# Antibody recognition of a HipA N-terminal domain

A leucine on a β-strand, neighboured by a threonine and a glutamine-bearing loop, marked the site studied here. The target was a HipA N-terminal domain-containing protein from Gammaproteobacteria, and the binder was an antibody Fv. All structures and binding outcomes were predicted by computation, and none was measured.

Target sequence: MGRKVNVFMFGKLAGTIEEFNDQFAFTYSDNYKGKSVSLSLPIAQKTHLSKELHPYFTGLIPEGWLKKRFSEIQKIDERDTFGLLSANGADLLGAITVLPYVREHDSAKQVINT

Starting Fv: VH: QVQLQQSGPELVRPGASVKMSCKASGYTFTSYNMHWVKQRPGQALEWIGMIDTSNGVSTLNQKFRGKATLNVDKSSNTAYMQLSSLTSEDSAVYYCARLETNTSYWGQGTTLTVSS VL: DIQMTQSPASLSASVGETVTITCRASENIQDELTWYQQKQGKSPQLLVYNADSLAEGVPSRFSGSGSGTQFSLKINSLQPEDFGGYFCQHSATVPRTFGGGTKLEVK

Co-folded model of the target and the binder:
Amino acid sequence: MGRKVNVFMFGKLAGTIEEFNDQFAFTYSDNYKGKSVSLSLPIAQKTHLSKELHPYFTGLIPEGWLKKRFSEIQKIDERDTFGLLSANGADLLGAITVLPYVREHDSAKQVINT
Amino acid sequence: QVQLQQSGPELVRPGASVKMSCKASGYTFTSYNMHWVKQRPGQALEWIGMIDTSNGVSTLNQKFRGKATLNVDKSSNTAYMQLSSLTSEDSAVYYCARLETNTSYWGQGTTLTVSS
Amino acid sequence: DIQMTQSPASLSASVGETVTITCRASENIQDELTWYQQKQGKSPQLLVYNADSLAEGVPSRFSGSGSGTQFSLKINSLQPEDFGGYFCQHSATVPRTFGGGTKLEVK
Repeated sequence: MGRKVNVFMFGKLAGTIEEFNDQFAFTYSDNYKGKSVSLSLPIAQKTHLSKELHPYFTGLIPEGWLKKRFSEIQKIDERDTFGLLSANGADLLGAITVLPYVREHDSAKQVINT
Repeated sequence: QVQLQQSGPELVRPGASVKMSCKASGYTFTSYNMHWVKQRPGQALEWIGMIDTSNGVSTLNQKFRGKATLNVDKSSNTAYMQLSSLTSEDSAVYYCARLETNTSYWGQGTTLTVSS
Repeated sequence: DIQMTQSPASLSASVGETVTITCRASENIQDELTWYQQKQGKSPQLLVYNADSLAEGVPSRFSGSGSGTQFSLKINSLQPEDFGGYFCQHSATVPRTFGGGTKLEVK
């Protein structure tokens, strides 16, 4: 069963990350008109596939003892980078926020409530 | 001008494998995913899967896992699909397509006939 | 996977009539629905994207509507070139799935 989250850039829904068949897809929302979330995720390519969570998103996860602490408290394997991103996505530094998947119509409420 | 040129028709026996191609021109091949679609005569379209042409990672409709394999050759701007363990159910027209929000580009289709 | 249920499967109509084809999604897909036309022996051609936006070059007698799970394609004042196959497709998730299709035939 695949996991899915909403990705916001500067508070606007940019797209989704979906886990399926032991791989990942980042898909831009058709309504997103902002900048690419990364130079390695150009907006012209609607869907980006990868065997592991894309390195850009992996780089957003806390490092060191904090990663280990979250793994212990949240009961998420340190190597489950998507799980850690999903569980901690509201508190990331920078332009990106990762929140539980809801349909795009409802996603504006997610940003306000964080 | 975007163009997707597919390989010619195939007539094969059950149990064999076939590899068909889709050569792209008129755009930057690695900037867009390539989709593959099956259509049996008089039936609906079925999405087989897609491949990220920049890194060769593909994903398949569960129905086609073990049946279809997707690959690309970036140097020749060509996407490939291999179908294995062919049966009569695999007889169909197969399309490659570049599918974007407000545009679509389709190959002319490759007809596969699986016959004893 | 999101299933697309398209109806009717077959439809007979005369030139000048107005017809409506529907698609239902098994889950909310917002406005991420596409309509294609497919003439016999040809590749699909894009008609409508984002549920209600006409693709370039598509005549204004075509219109799409709907959101969420219920969608319609309406063709006003049918022309001879409008007879053929019509398919909906969603792009909300992977995999993309197609409706079962509608064959529009001249009466």

Binder residues carry H: or L: for the heavy or light chain, numbered sequentially along each; unprefixed residues belong to the target. Initially, CDR-H2 lay against that leucine, L49, while CDR-H1 reached T47, CDR-H3 reached D30, and the light chain met F20 and R103. Each design was compared with its parent, the best design up to that point.

## 1. H:N55W and L:T93K

H:N55 in CDR-H2 hydrogen-bonded to the L49 backbone, and L:T93 in CDR-L3 grazed E18. The predicted call on these swaps was much worse. No reliable pose emerged, and the parent was kept. Tryptophan may have been a poor substitute for a small amide bonded to backbone, though the lysine could also have contributed.

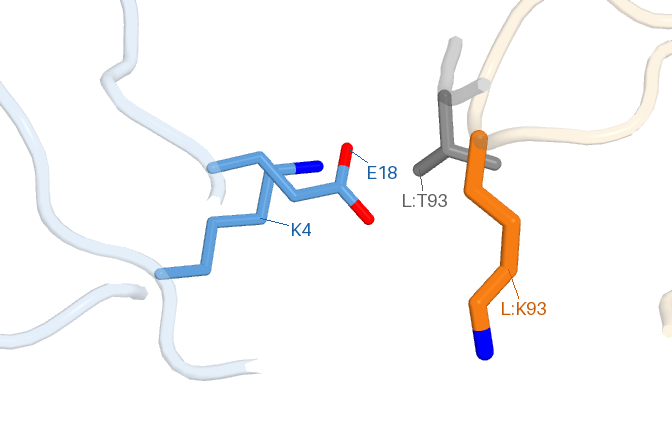
L:T93K laid onto the parent's pose near K4 and E18, with the old side chain gray, the new one orange and target residues blue. In every panel, a dashed line is a polar contact in that particular model; the text follows the consensus of the predictions, so the two can differ.

## 2. H:V57D, L:S91R and L:R96Y

H:V57 in CDR-H2 rested against L49, S50 and K51, while the two CDR-L3 residues made no lasting target contact. Engineered into the parent, the swaps were predicted to loosen binding greatly. The complex could not be placed with confidence. A carboxylate against leucine was a plausible liability, but was not tested alone.

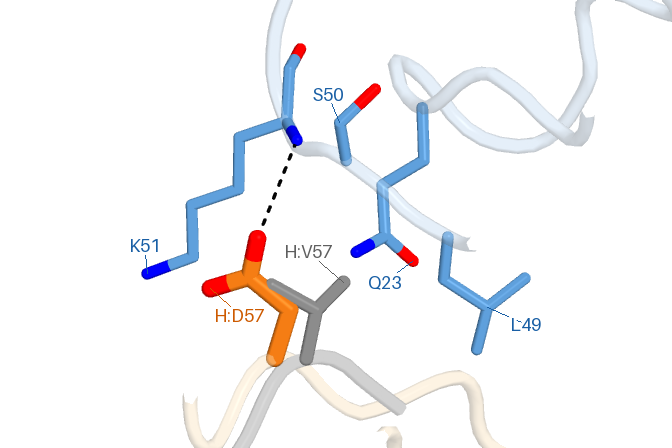
H:V57D with Q23, L49, S50 and K51.

## 3. H:M50V and H:V57M

Both CDR-H2 residues touched L49, with H:V57 extending to S50 and K51. With the two exchanged, the binder was expected to bind much less well. No dependable pose remained. Since both stayed hydrophobic, the length and branching of each side chain probably mattered.

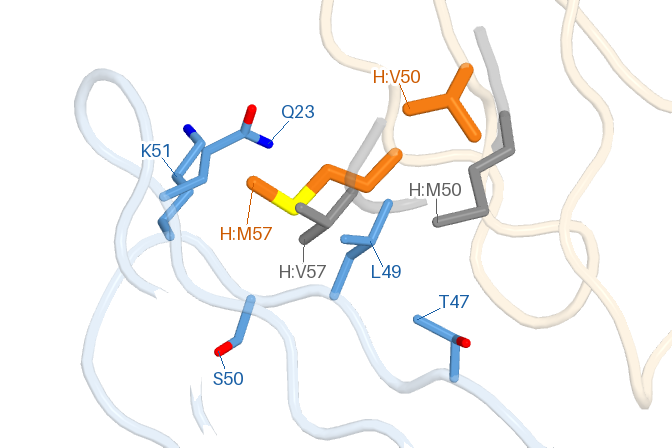
H:V57M and H:M50V with Q23, T47, L49, S50 and K51.

## 4. L:A92D

L:A92 in CDR-L3 only brushed K4. As a variant of the parent, L:A92D was a stronger predicted binder and was carried forward. The aspartate formed no steady target contact, so the contacts did not explain the gain, although an acid might suit the neighbourhood of a lysine.

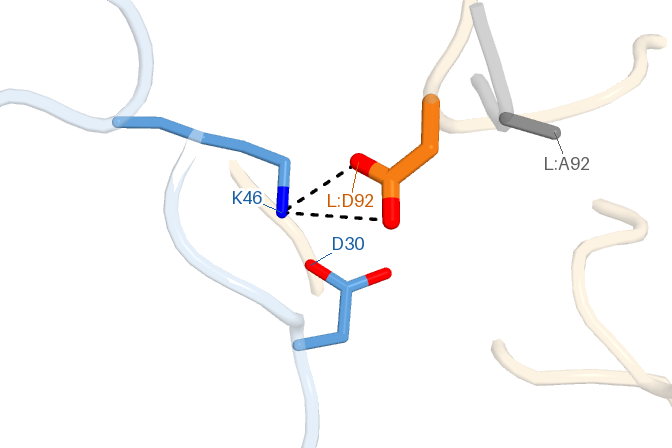
L:A92D, with target residues D30 and K46 drawn.

## 5. L:P95R

L:P95 in CDR-L3 had no persistent contact with the target. The swap left predicted binding about the same and was not adopted. Arginine formed a salt bridge with E18, and the pose shifted, adding hydrogen bonds from H:S54 to Q45 and L:T93 to E18. However, H:N33 lost its bonds to Q45 and the T47 backbone, H:M50 left T47, and L:D92 approached the like-charged E18. Gains and losses may have cancelled.

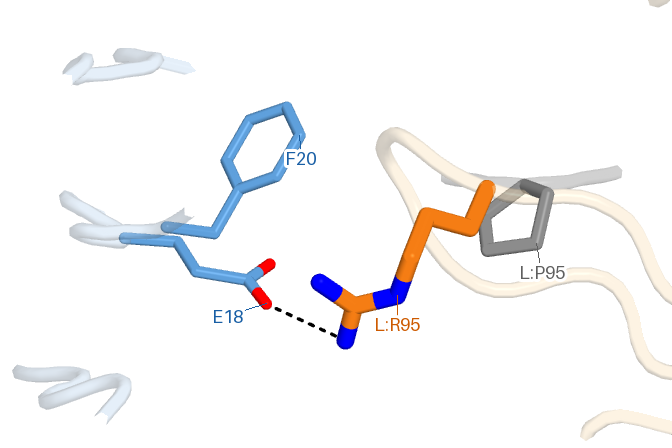
L:P95R with E18 and F20.

## 6. H:D52F

H:D52 in CDR-H2 hydrogen-bonded to Q45 and the L49 backbone while lying against L49. The computed verdict on this swap was much worse. No credible pose was found. Phenylalanine could make neither hydrogen bond and added bulk, suggesting that the position required a compact polar group despite the nearby leucine.

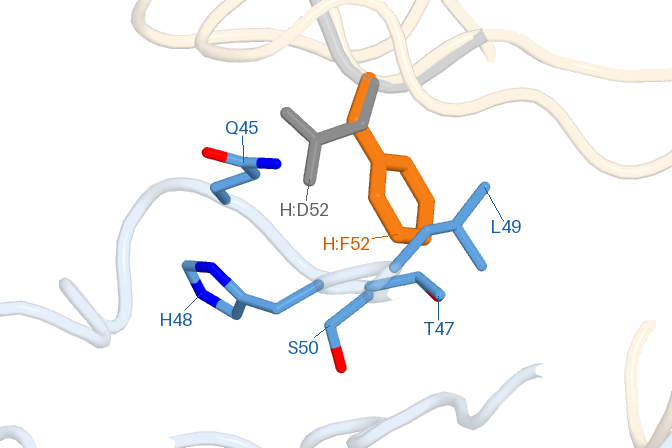
H:D52F laid onto the parent's pose, with Q45, T47, H48, L49 and S50.

## 7. H:Y32F and H:N33Y

In CDR-H1, H:Y32 skimmed A44, and H:N33 hydrogen-bonded to Q45 and the T47 backbone. Introduced together, the swaps sharply weakened predicted binding. The pose became uncertain. A tyrosine ring may have been too large beside T47, although loss of the H:Y32 hydroxyl could not be excluded as a cause.

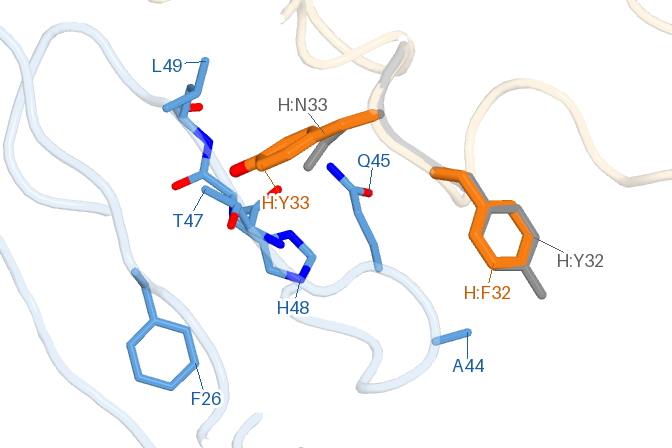
H:N33Y and H:Y32F laid onto the parent's pose, with F26, A44, Q45, T47, H48 and L49.

## 8. H:T30F and H:V57T

H:T30 in CDR-H1 lightly touched Q45, and H:V57 covered L49, S50 and K51. Carrying both swaps, the binder was expected to bind far more poorly. It had no well-defined pose. Threonine kept valine's shape but brought a hydroxyl to a nonpolar contact; either that or the added phenylalanine could have been responsible.

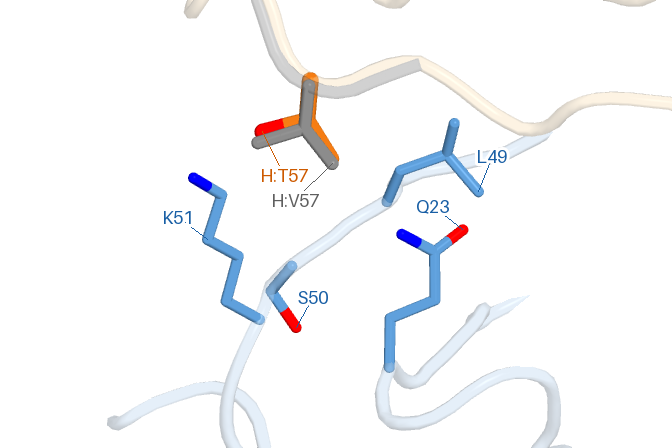
H:V57T laid onto the parent's pose, with Q23, L49, S50 and K51.

## 9. H:N55F and H:V57Y

H:N55 bonded to the L49 backbone, close to where H:V57 met L49 through K51. This variant was a much weaker predicted binder than the parent. No convincing complex formed. The aromatic pair gave up the amide's hydrogen bond and probably crowded CDR-H2 against the strand.

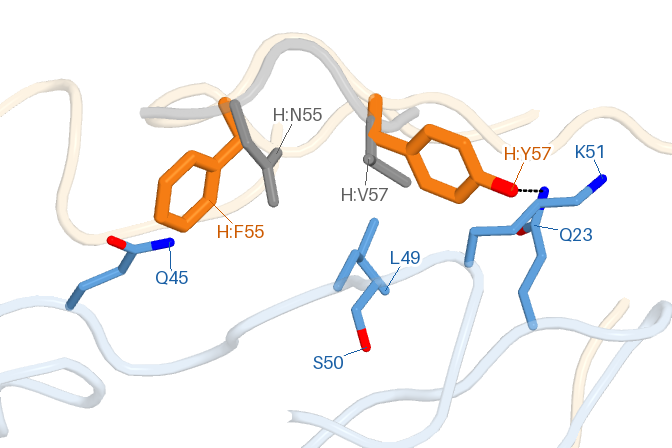
H:V57Y and H:N55F with Q23, Q45, L49, S50 and K51.

## 10. H:V57E and L:D92Q

H:V57 lay along L49, S50 and K51, whereas L:D92 had no stable target partner. These swaps hurt predicted binding severely. The binder's placement was unresolved. Glutamate might have disrupted the leucine contact despite the nearby K51, but the design also removed the previously favorable aspartate.

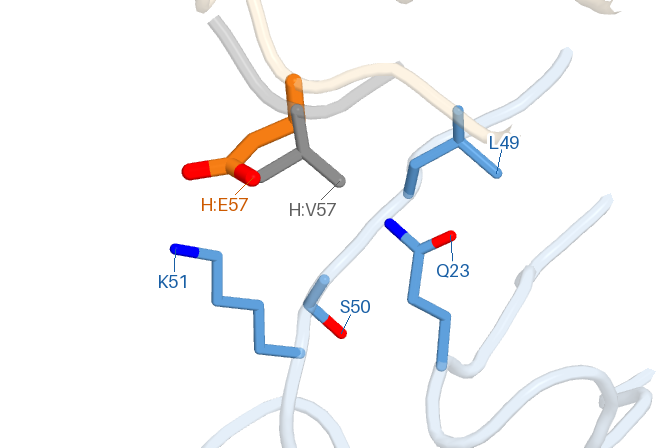
H:V57E with Q23, L49, S50 and K51.

## 11. H:S31H, H:N33S and H:S58N

H:S31 in CDR-H1 grazed A44 and Q45, H:N33 bonded to Q45 and the T47 backbone, and H:S58 in CDR-H2 bonded to Q23 through its own backbone. The predicted call was better, and this design became the parent.

In a shifted pose, H:H31 lay against A44 and Q45, bonded to the A44 backbone, and made a backbone-to-backbone bond with K46. H:S33 only brushed T47, and H:N58 retained the Q23 bond. H:Y32 met K46, while H:S54 and H:T59 bonded to Q45 and N21; some contacts with T47, L49 and K51 lapsed. Closer seating of CDR-H1 may have helped, but no single swap could be credited.

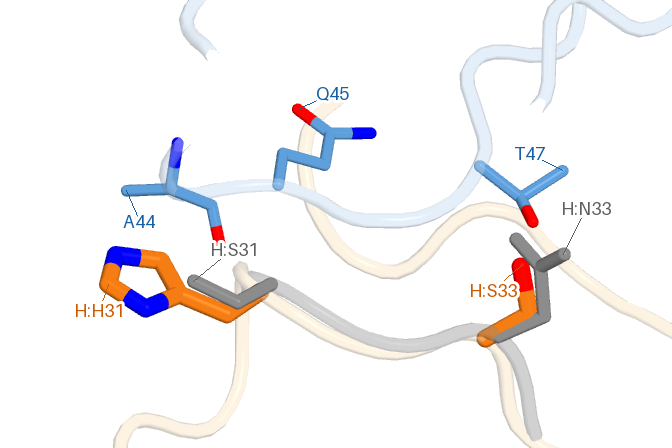
H:S31H and H:N33S with A44, Q45 and T47, the old binder laid onto the new pose.

## 12. H:T30D and H:D52E

H:T30 was in slight contact with Q45, and H:D52 held Q45 and L49. Built into the parent, the swaps greatly loosened modelled binding. H:D30 found no steady partner. H:E52 kept the hydrogen bonds but lost the close fit against L49, and the pose moved, pulling H:H31 from A44 and K46. The longer acid may have displaced the binder, a cost that new contacts by H:Y32, H:M50 and H:T59 apparently did not repay.

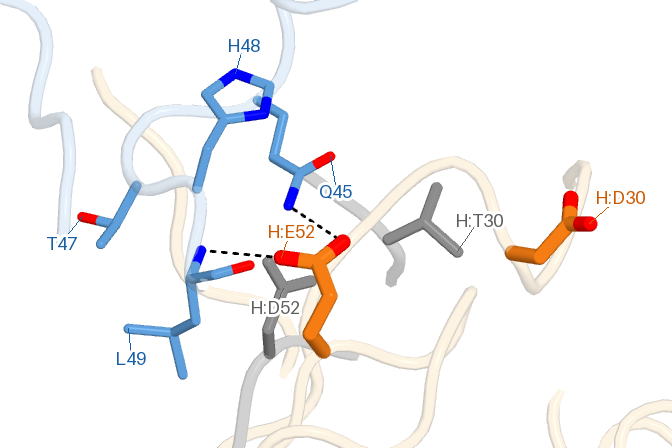
H:D52E and H:T30D with Q45, T47, H48 and L49.

## 13. H:H31S, H:N58S and L:D92A

H:H31 engaged A44 through K46, H:N58 bonded to Q23, and L:D92 by now formed a salt bridge with K4, though close to E18. With these reversions, the binder was expected to bind less well, and the parent stood. Both serines preserved the bonds involving backbone, and H:T59 gained a bond to Q23. However, L:A92 merely skimmed M1 and E18, and L:T93 left T27. Loss of the K4 salt bridge was a likely cause, consistent with design 4.

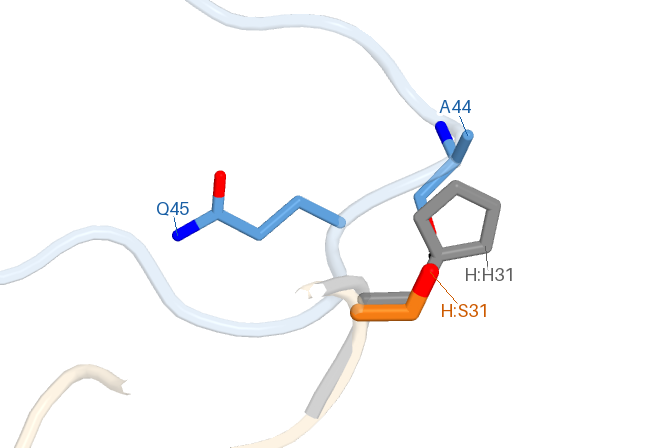
H:H31S with A44 and Q45.

## 14. L:P95R

L:P95 still lacked a steady target contact. On this parent, L:P95R gave a stronger predicted binder and was retained. Arginine again paired with E18. H:T101 gained a bond to D30 and L:Q30 moved from Y101 to R103, while the H:Y32–K46 contact and L:E32–K4 salt bridge lapsed. Unlike in design 5, the pose held, so the new charge pair may have come at less cost.

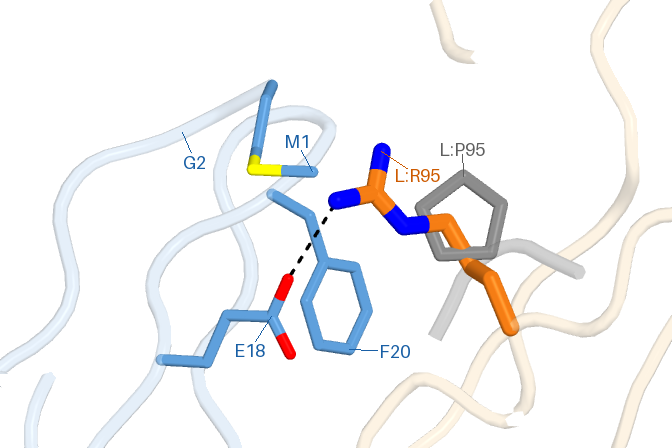
L:P95R with M1, G2, E18 and F20.

## 15. H:N58L

H:N58 bonded to Q23 through its main chain. The swap made no appreciable difference to predicted binding and was set aside. Leucine preserved the bond, which presumably depended little on the side chain.

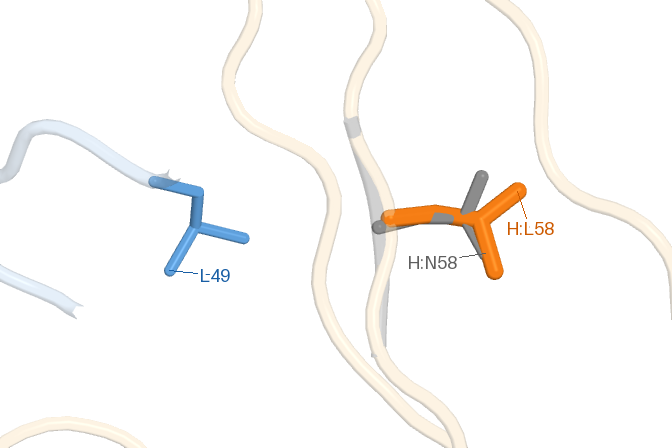
H:N58L with L49.

## 16. H:H31N

H:H31 rested on A44 and shared a backbone bond with K46. The computed call was no real difference, leaving the parent in place. Asparagine reproduced both interactions, suggesting that the ring was dispensable.

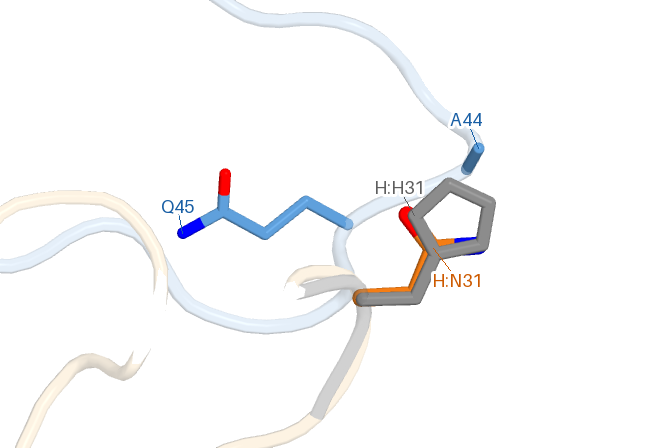
H:H31N with A44 and Q45.

## 17. H:H31S and H:S33L

H:H31 contacted A44 and K46, while H:S33 scarcely reached T47. Engineered into the parent, these swaps tightened predicted binding and were kept. H:S31 bonded to the A44 and K46 backbones, and H:L33 nestled against T47 and L49. H:Y32 regained K46, and H:M50 reached F20. Leucine probably filled space that serine had left empty, although its effect was not isolated.

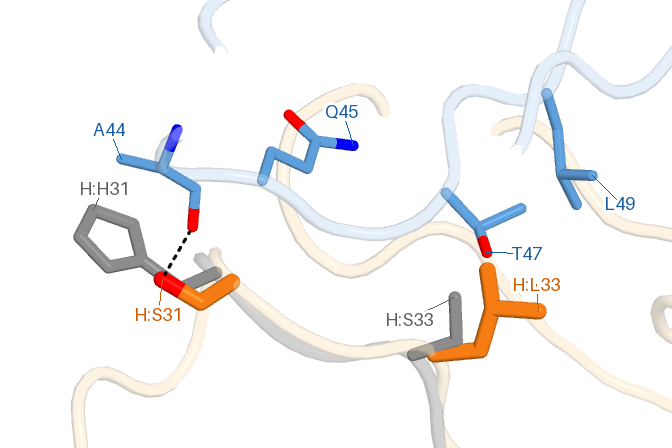
H:H31S and H:S33L with A44, Q45, T47 and L49.

## 18. H:M50Y, H:I51V and H:S54G

In CDR-H2, H:M50 touched F20 and L49, H:I51 grazed L49, and H:S54 bonded to Q45. With these swaps, the binder was expected to bind far less well, and the parent remained. H:Y50 kept L49 but lost F20, H:V51 made no lasting contact, and H:G54 lacked the hydroxyl for Q45. The L:T93–E18 bond also disappeared. These losses may have acted together.

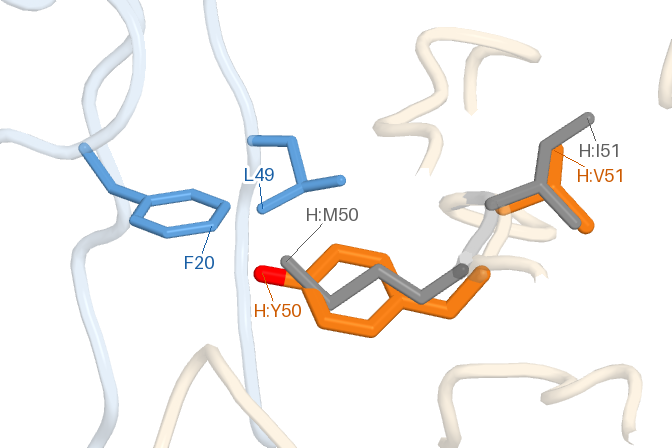
H:M50Y and H:I51V with F20 and L49.

## The resulting binder

Design 17 was the best overall, with a confidently modelled interface and far better predicted binding than the start. Its net changes were H:N33L, H:S58N, L:A92D and L:P95R.

Final Fv: VH: QVQLQQSGPELVRPGASVKMSCKASGYTFTSYLMHWVKQRPGQALEWIGMIDTSNGVNTLNQKFRGKATLNVDKSSNTAYMQLSSLTSEDSAVYYCARLETNTSYWGQGTTLTVSS VL: DIQMTQSPASLSASVGETVTITCRASENIQDELTWYQQKQGKSPQLLVYNADSLAEGVPSRFSGSGSGTQFSLKINSLQPEDFGGYFCQHSDTVRRTFGGGTKLEVK

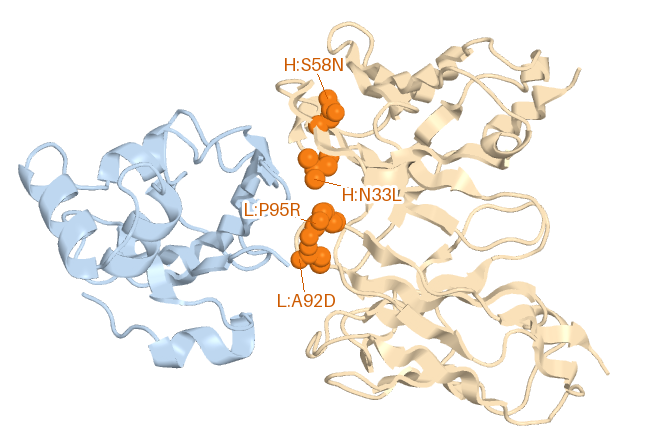
The final complex, with the target pale blue, the binder pale orange and side chains differing from the start as orange spheres.

## What the target wanted

The predictions favored moderately sized hydrophobic side chains around L49 and F20, supplied by H:L33, H:M50, H:V57 and L:V94. Compact polar residues bordered them: H:D52, H:S54 and H:N55 bonded to Q45 or the L49 backbone. H:31 and H:58 worked largely through their main chains and tolerated several side chains.

On the light chain, the favored design matched charges, with L:D92 and L:E32 meeting K4, and L:D31 and L:E32 meeting R103. L:R95 had paired with E18 when introduced, although in the final model it lay against F20.

The predictions argued against enlarging H:D52, placing aromatics at H:33, H:50 or H:55, and replacing H:V57. Only H:D52F was tested alone, so the other warnings rested on combined swaps.